# Fitting an antibody to a charged and greasy archaeal surface

Lysine and arginine invite salt bridges, while exposed hydrophobic side chains favor a snug, nonpolar cover. Our site, on an archaeal DUF4258 domain-containing protein, mixes the two, so a binder must shut out water without stranding charges.

Target: MIIKYTKHARKQMIFRGISDNEVIEGIKKGNKELQKPNKILSHYRYYCVVYKKINDTYYIITVKPR

Starting antibody Fv: VH: QVQLVQSGAEVKKPGSSVKVSCKASGGSFKNTPYSWVRQAPGQGLEWMGWIIAFLRMTNYAQKFQGRVIITADESSNTAYMELNSLKSEDTAVYYCAKARRPEPSPPGGYGGGLAYIWGQGTMVTVSS VL: DIVLTQTPLSLPVSLGDQASISCRSSQSLVDSDGYNYIHWYLQKPGQSPKLLIYKTSERASGVPDRFSGSGSGTDFTLKISRVEAEDLGVYFCSQTDDEEILTFGAGTKLELK

Modelled complex:
């Protein structure tokens, strides 16, 4: 699993309290929802990881509360 | 115990600059957002901007854009706010504040960007 | 820009009274996550502001349960069930957005009659 973060995604994680490990756990264990052509929302516990998957790489767009 | 200790009071002339320091203890300095907020005598609170040292990222209030420079020194765990071209209306107490460290927070989720730990304030007086 | 309007600006009370402070946002702040967050701070005389309530209704660590926050949309309220002497000071509401810009109300001074 290769995970890429933009500065924007890192900022959102810092302000909203989501660690790297929580992003990984959210991707692995969350309930998946497809939004628009290529965004994946993974809903886990009290948070949601929003990402795009291209090949084996997960591009984190943002994190938010559920 | 997390604390923010700010530099001492300053008296400045119009047209000059001031640089206020804010030394943090405890926690992860580089991954913590720091905001600067000022309060003119008898007035309310006015947000100036924030910095995240690890990301080398700042955001400034539009009112201060071009006059304020917020920086951080990770080696000393110190944030700085520099305000240029001072005017008498810049007379205020300047606070640094630490954003809430994110933790999963049942019930009710987790906290977003808010100022939960404040420095003691630095009085800056601008007089001719 | 978002404007937060607090009412009243001055609230004289007797100790033991219930107090209620209003904060109205000029427009509903909905960040990319669909949440609208109001925070409340208390500034006691000669002190820095301290966080009381975050995310509209959540008490910060060490804040007594006589403080409660509520509201939605554009209208938010801080209530103190029984005012104590240490509660005197200026209360500020605050709002943050997706860019973590902080907006503050003008403040409400809670003071003895």
């Amino acid at each position: 699993m290769i995970i890429k973060y933009t500065k924007h995604a890192r900022k959102q994680m810092i302000f909203r309290g989501i660690s790297d490990n929580e992003v990984i756990e959210g991707i692995k264990k969350g309930n998946k929802e497809l939004q628009k052509p290529n965004k994946i929302l993974s809903h886990y516990r009290y948070y949601c990881v929003v990402y795009k998957k291209i090949n084996d790489t997960y591009y984190i767009i943002t994190v938010k509360p559920r | 115990q997390v604390q923010l200790v700010q530099s001492g009071a300053e008296v400045k002339k119009p047209g000059s600059s001031v640089k206020v320091s804010c030394k943090a203890s405890g926690g992860s300095f580089k991954n913590t957002p720091y905001s600067w907020v000022r309060q003119a005598p008898g007035q309310g609170l006015e947000w100036m901007g924030w910095i995240i040292a690890f990301l080398r990222m700042t955001n400034y209030a539009q009112k201060f854009q071009g006059r304020v420079i917020i920086t951080a020194d990770e080696s000393s765990n110190t944030a700085y706010m520099e305000l240029n071209s001072l005017k008498s209306e810049d007379t205020a107490v300047y606070y640094c504040a630490k954003a809430r460290r994110p933790e999963p927070s049942p019930p009710g989720g987790y906290g977003g960007g808010l100022a939960y730990i404040w420095g003691q304030g630095t009085m800056v007086t601008v007089s001719s | 820009d978002i404007v937060l309007t607090q009412t009243p600006l001055s609230l004289p009370v007797s100790l033991g009274d219930q107090a209620s402070i209003s904060c109205r946002s000029s427009q509903s702040l909905v960040d990319s996550d669909g949440y609208n967050y109001i925070h409340w701070y208390l500034q006691k005389p000669g002190q820095s502001p301290k966080l009381l309530i975050y995310k509209t209704s959540e008490r910060a660590s060490g804040v007594p349960d006589r403080f409660s926050g509520s509201g939605s949309g554009t209208d938010f309220t801080l209530k103190i069930s029984r005012v104590e002497a240490e509660d005197l000071g200026v209360y500020f509401c605050s709002q943050t957005d997706d860019e973590e810009i902080l907006t503050f109300g003008a403040g409400t001074k809670l003071e003895l009659k």

All structures and binding effects here are computed, not measured. Antibody residues are marked HC (heavy chain) or LC (light chain) and numbered sequentially along each; unmarked residues are the target's. Each variant is compared with the parent, the best design so far.

## Around the Lys7–Arg16 helix

Is HC Gly111→Ser/LC Ser32→Ile harmful or helpful? The original residues graze Phe15 and Lys64, respectively.

Prediction: neither, apparently, so the parent stays. The variant's placement is uncertain, leaving its contacts unknown.

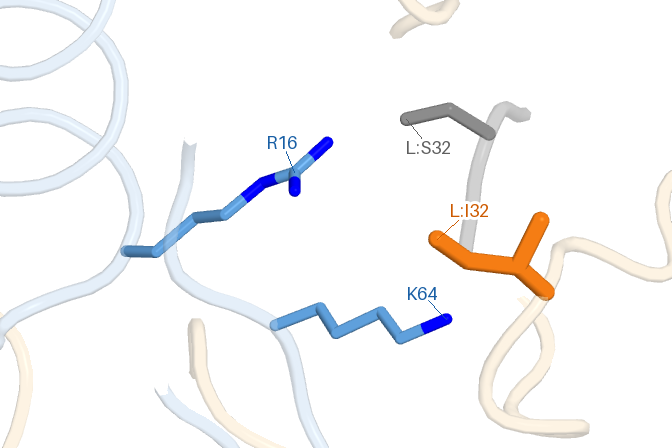
LC Ser32→Ile near Arg16 and Lys64, with the old side chain gray, the new orange and target residues blue. Dashes in these pictures mark polar contacts in a single prediction; the text follows the consensus of the predictions, so the two can differ.

Does HC Asn31→Asp/HC Met57→Val make the binder less sticky? The asparagine brushes Ile14; the methionine lies against Lys7 and Lys11.

Prediction: no, about equally sticky, and the parent stays. Aspartate still brushes Ile14, but the shorter valine reaches only Lys7. The binder shifts, and a new LC Glu100–Lys11 salt bridge may offset contacts lost elsewhere.

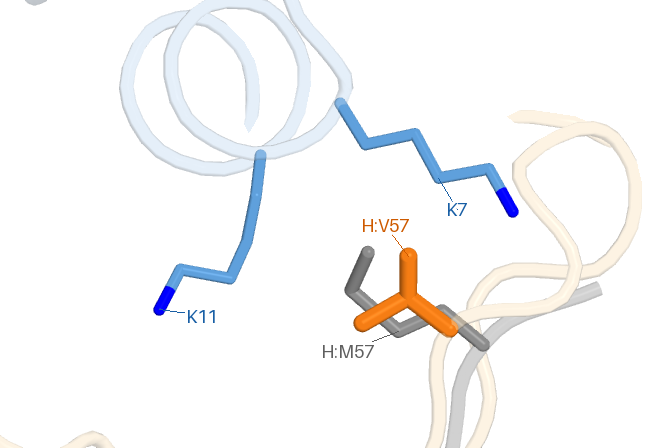
HC Met57→Val beside Lys7 and Lys11.

What verdict would you give HC Ile52→Asp/LC Asp31→Gln? The isoleucine covers Lys11, Ile14 and Phe15; the aspartate has no steady partner.

Prediction: unfavorable; binding goes down, with no reliable pose. Pressing a carboxylate against hydrophobic side chains is a plausible cost.

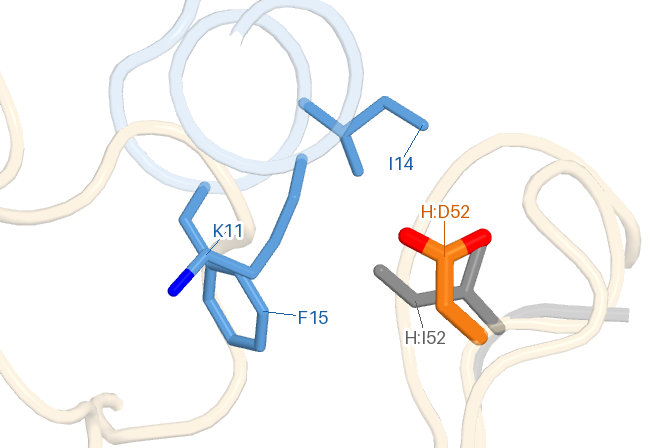
HC Ile52→Asp with Lys11, Ile14 and Phe15.

## The CDR3 loops and their neighbors

Can HC Gly109→Trp/LC Asp98→Glu be regarded as beneficial? The glycine makes no lasting contact, while the aspartate salt-bridges Arg16 and hydrogen-bonds to Lys11 through a backbone group.

Prediction: yes, and this becomes the parent. The binder shifts, tryptophan just grazes Arg16, glutamate finds no steady partner, and LC Tyr35 leaves Pro65. These contacts don't explain the gain.

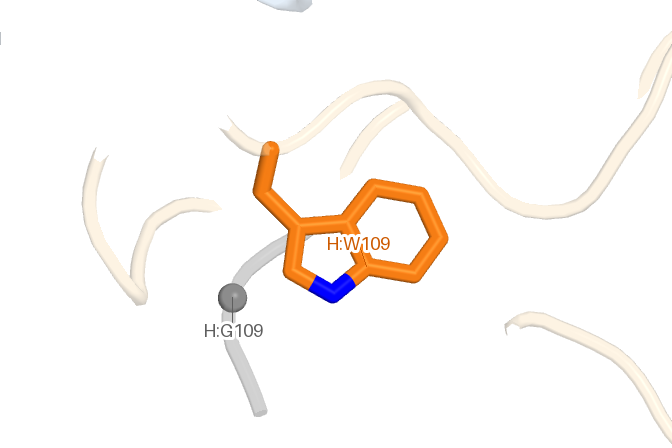
HC Gly109→Trp, with no target residue near enough to draw.

Is HC Asn31→Phe/HC Tyr110→Leu harmful or helpful? The asparagine skims Ile14, and the tyrosine rests on Arg16.

Prediction: very harmful, apparently, and the pose becomes uncertain. Added bulk near Ile14 or lost packing on Arg16 could be responsible.

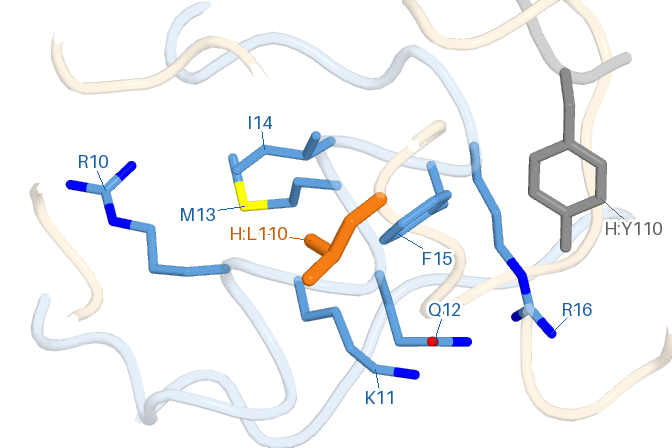
HC Tyr110→Leu beside the stretch from Arg10 to Arg16.

Does HC Ser105→Pro/HC Pro107→Glu reduce stickiness? Neither position steadily touches the target.

Prediction: no, it is about unchanged, and the parent stays. Both remain out of contact, which may explain the tolerance, though HC Trp109 now meets Pro65.

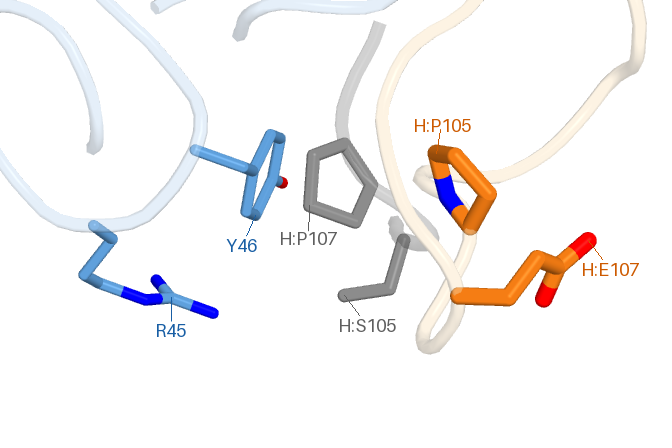
HC Ser105→Pro/HC Pro107→Glu near Arg45 and Tyr46.

What is your verdict on HC Ile52→Thr/HC Leu55→Lys/HC Ser105→Asp/HC Tyr110→Arg? Isoleucine touches Ile14, tyrosine touches Arg16, and serine is free. Leucine lies on Arg10 and Lys11, with a backbone hydrogen bond to Lys7.

Prediction: strongly unfavorable; binding drops and no dependable pose emerges. Two new positive charges facing a basic helix are likely suspects.

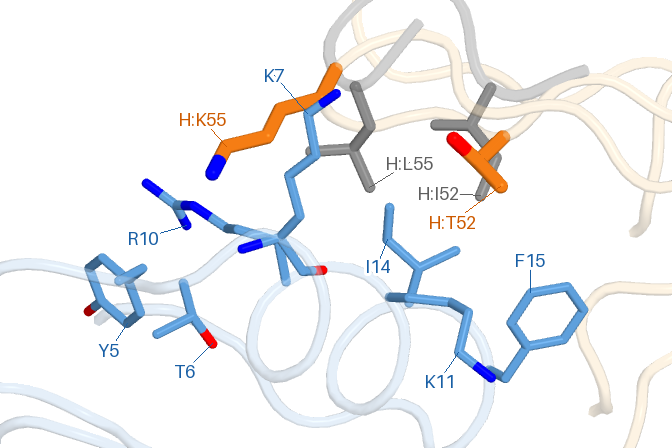
HC Leu55→Lys/HC Ile52→Thr near Lys7, Arg10, Lys11, Ile14 and Phe15.

Is HC Pro33→Leu/HC Trp109→Asp beneficial? Proline nestles against Ile14 and Phe15; tryptophan only brushes Arg16.

Prediction: no, it is detrimental, and the placement is unclear. Leucine may crowd the helix, or the tryptophan may matter more than its light contact suggests.

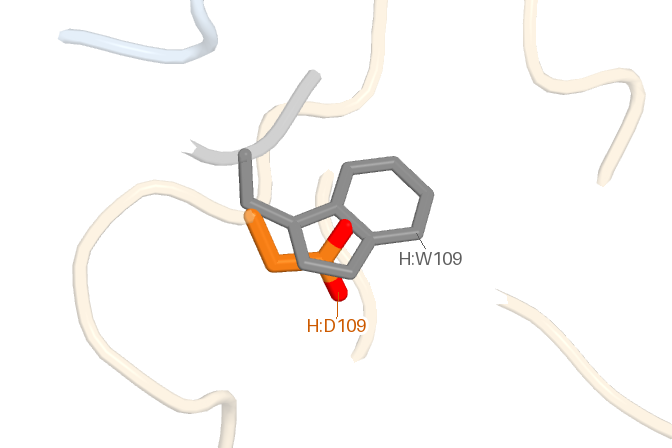
HC Trp109→Asp, with no target residue within drawing range.

Does HC Ile52→Phe/HC Ser105→Phe harm or help? The isoleucine sits on Ile14, while the serine has no regular partner.

Prediction: it harms badly, leaving no trustworthy pose. Smaller polar residues and now a larger ring at HC 52 all appear in losing variants, suggesting that shape matters, though none is tested alone.

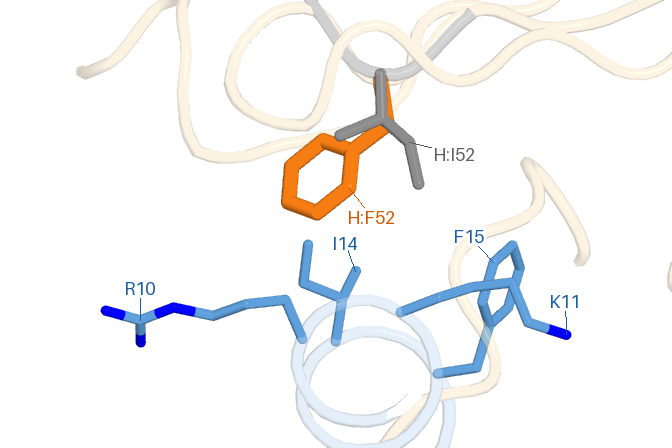
HC Ile52→Phe among Arg10, Lys11, Ile14 and Phe15.

Is the binder less sticky with HC Leu55→Phe/HC Ser105→Ala/HC Gly108→Ile/LC Glu100→Gln? Leucine holds Lys7, Arg10 and Lys11, serine is free, and glycine grazes Pro65. Glutamate salt-bridges Lys11 and touches Phe15.

Prediction: yes, far less sticky, with an unresolved pose. Two swaps add bulk and one removes a charge pair, so the cause is ambiguous.

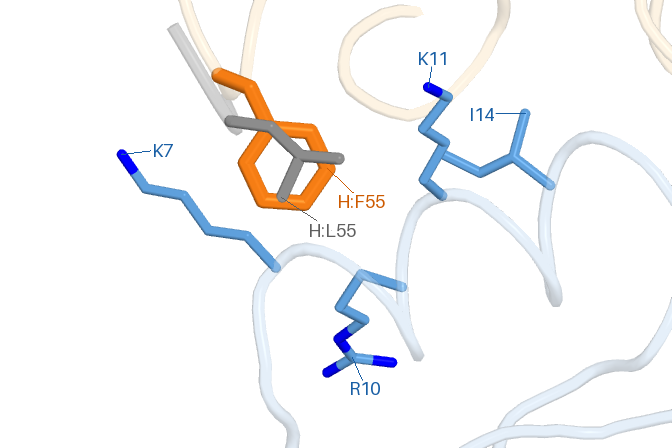
HC Leu55→Phe with Lys7, Arg10, Lys11 and Ile14.

## Phe15 and the flanking loops

How would you judge HC Arg101→Lys/LC Thr96→Met? Neither original residue keeps contact with the target.

Prediction: favorable; binding goes up, and both swaps carry forward. Lysine stays out of contact, but methionine reaches Phe15, and HC Trp109 settles onto Lys64 and Pro65. The added nonpolar packing probably helps.

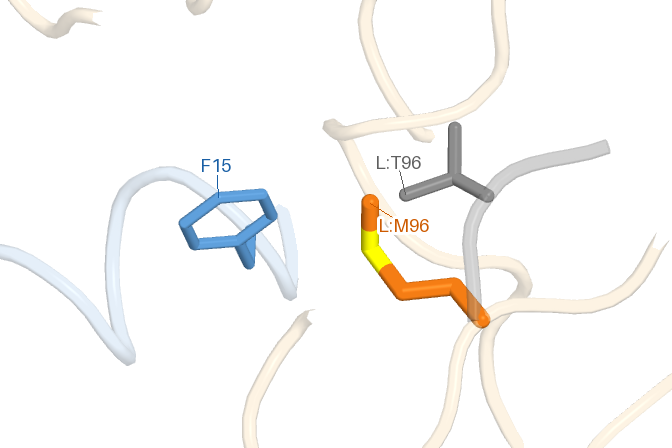
LC Thr96→Met beside Phe15.

Does binding benefit from HC Asn31→Glu/HC Leu55→Met/LC Asp33→Asn/LC Glu100→Leu? Asparagine skims Ile14, and leucine holds Lys7, Arg10 and Lys11. Aspartate pairs with Arg16; glutamate pairs with Lys11 and touches Phe15.

Prediction: no, it suffers severely, and no convincing pose forms. Two salt bridges are removed, perhaps without compensation, and HC Leu55 is replaced too.

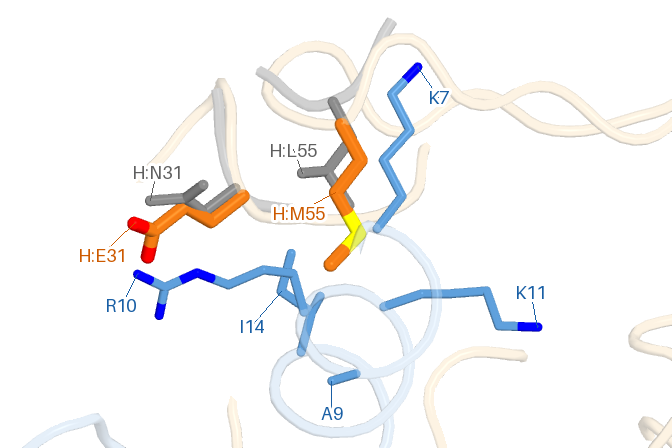
HC Leu55→Met/HC Asn31→Glu near Lys7, Arg10, Lys11 and Ile14.

Is HC Gly111→Pro/LC Glu100→Arg harmful or helpful? Glycine grazes Phe15, while glutamate lies on Phe15 and salt-bridges Lys11.

Prediction: harmful, apparently. Proline still grazes Phe15. Arginine keeps the Phe15 contact and hydrogen-bonds to Gln12, but sits close to the like-charged Arg16. That repulsion, or proline's restricted backbone, may explain the loss.

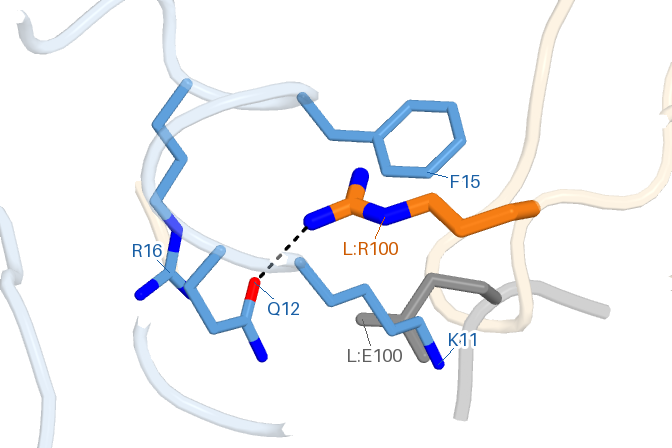
LC Glu100→Arg with Lys11, Gln12, Phe15 and Arg16.

Does HC Pro107→Asp/HC Gly108→Asp/LC Asp33→Met/LC Glu100→Arg lower stickiness? Both HC positions lack steady contacts. The LC aspartate pairs with Arg16, and the glutamate pairs with Lys11 while touching Phe15.

Prediction: no, the binder becomes stickier, giving a new parent. LC Met33 covers Tyr46 and Pro65, and LC Arg100 lies on Phe15 and hydrogen-bonds to its backbone. HC Asp108 grazes Arg16, while HC Asp107 stays free.

HC Pro104 and HC Ser105 gain backbone hydrogen bonds with Tyr46, and the proline also meets Glu22, though LC Met96 leaves Phe15. The broader grip seems to outweigh two lost salt bridges, and the arginine's value appears to depend on its surroundings.

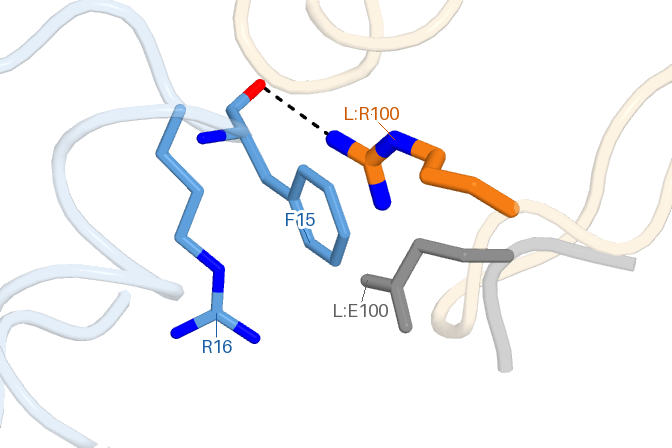
LC Glu100→Arg beside Phe15 and Arg16.

## The helix lysines and the Tyr46–Pro65 patch

What verdict fits HC Met57→Glu/HC Gly111→Pro? Methionine lies along Lys7 and Lys11; glycine brushes Phe15.

Prediction: very unfavorable; binding falls and the pose is uncertain. Glutamate looks complementary to lysine but may pack poorly against its carbon chain. Proline at HC 111, in a second losing variant, may also distort the loop.

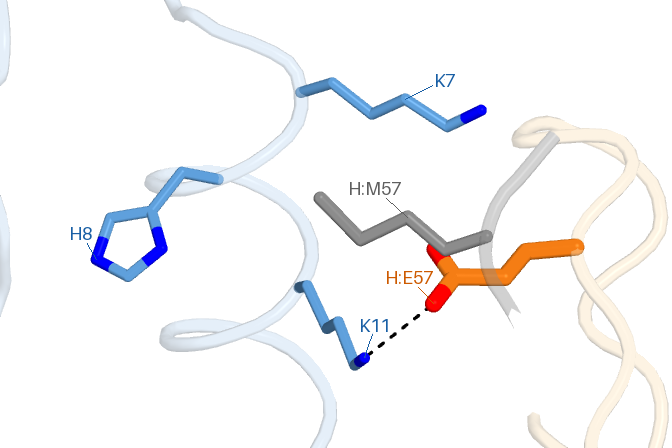
HC Met57→Glu near Lys7, His8 and Lys11.

Can HC Ser105→Pro/HC Trp109→Asp be considered beneficial? Serine has a backbone hydrogen bond with Tyr46. Tryptophan now contacts Arg16, Ile18, Tyr46, Tyr47, Val63, Lys64 and Pro65.

Prediction: no, it is highly detrimental, with no reliable placement. Aspartate probably cannot fill the ring's largely hydrophobic pocket. Proline, tolerated when this position was free, might now disturb the hydrogen bond.

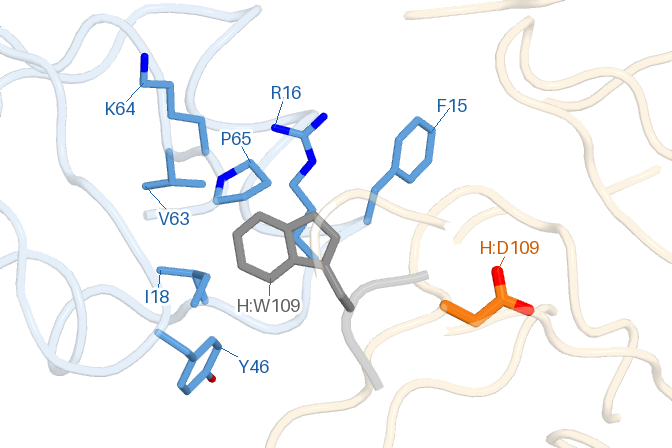
HC Trp109→Asp amid Arg16, Ile18, Tyr46, Val63, Lys64 and Pro65.

Is HC Asp107→Glu/HC Tyr110→Gln harmful or helpful? Aspartate has no steady partner, and tyrosine now only grazes Phe15.

Prediction: helpful, apparently, and both swaps are kept. Glutamate stays free, glutamine grazes Phe15, and LC Ser32 gains contact with Pro65. The tyrosine may be dispensable now that it no longer rests on Arg16, but the gain itself is poorly explained.

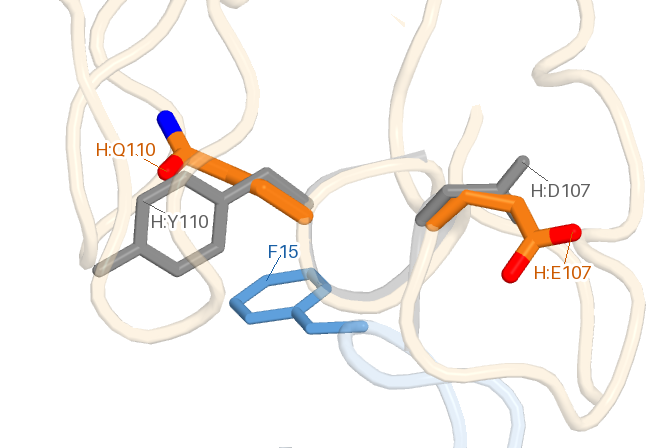
HC Tyr110→Gln/HC Asp107→Glu, shown with Phe15.

## What this target wants

That variant is the best overall, with a confidently modelled interface and far better predicted binding than the start.

Final design: VH: QVQLVQSGAEVKKPGSSVKVSCKASGGSFKNTPYSWVRQAPGQGLEWMGWIIAFLRMTNYAQKFQGRVIITADESSNTAYMELNSLKSEDTAVYYCAKARKPEPSPEDWQGGGLAYIWGQGTMVTVSS VL: DIVLTQTPLSLPVSLGDQASISCRSSQSLVDSMGYNYIHWYLQKPGQSPKLLIYKTSERASGVPDRFSGSGSGTDFTLKISRVEAEDLGVYFCSQMDEERILTFGAGTKLELK

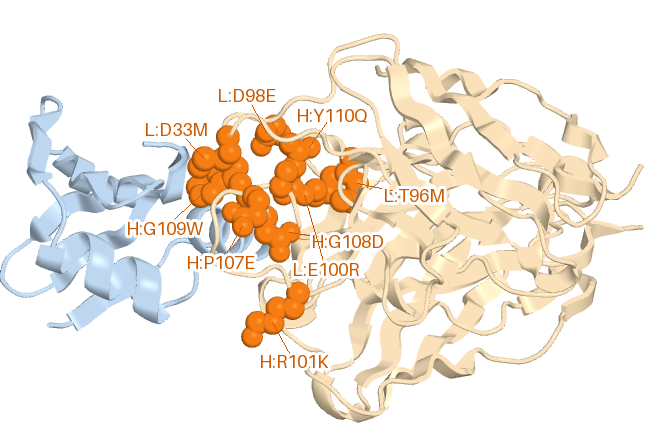
The final complex, target pale blue and binder pale orange, with changed side chains as orange spheres.

The predictions favor a nonpolar cover for the helix: HC Pro33, HC Trp50 and HC Ile52 over Ile14 and Phe15, with HC Leu55 and HC Met57 along its basic side chains. They also favor a large aromatic at HC 109, between Arg16, Ile18, Tyr46 and Pro65, and a flexible hydrophobe at LC 33.

Polar contacts complete the model. LC Glu98 pairs with Arg16, LC Glu99 with Lys11, and HC Pro104 and HC Ser105 make backbone hydrogen bonds with Tyr46. LC Arg100 and HC Gly112 both bond to the Phe15 backbone.

The predictions argue against replacing HC Ile52 or HC Leu55, putting aspartate at HC 109 or proline at HC 111, and crowding Arg16 with positive charge. Since every variant combines swaps, these individual preferences remain inferences.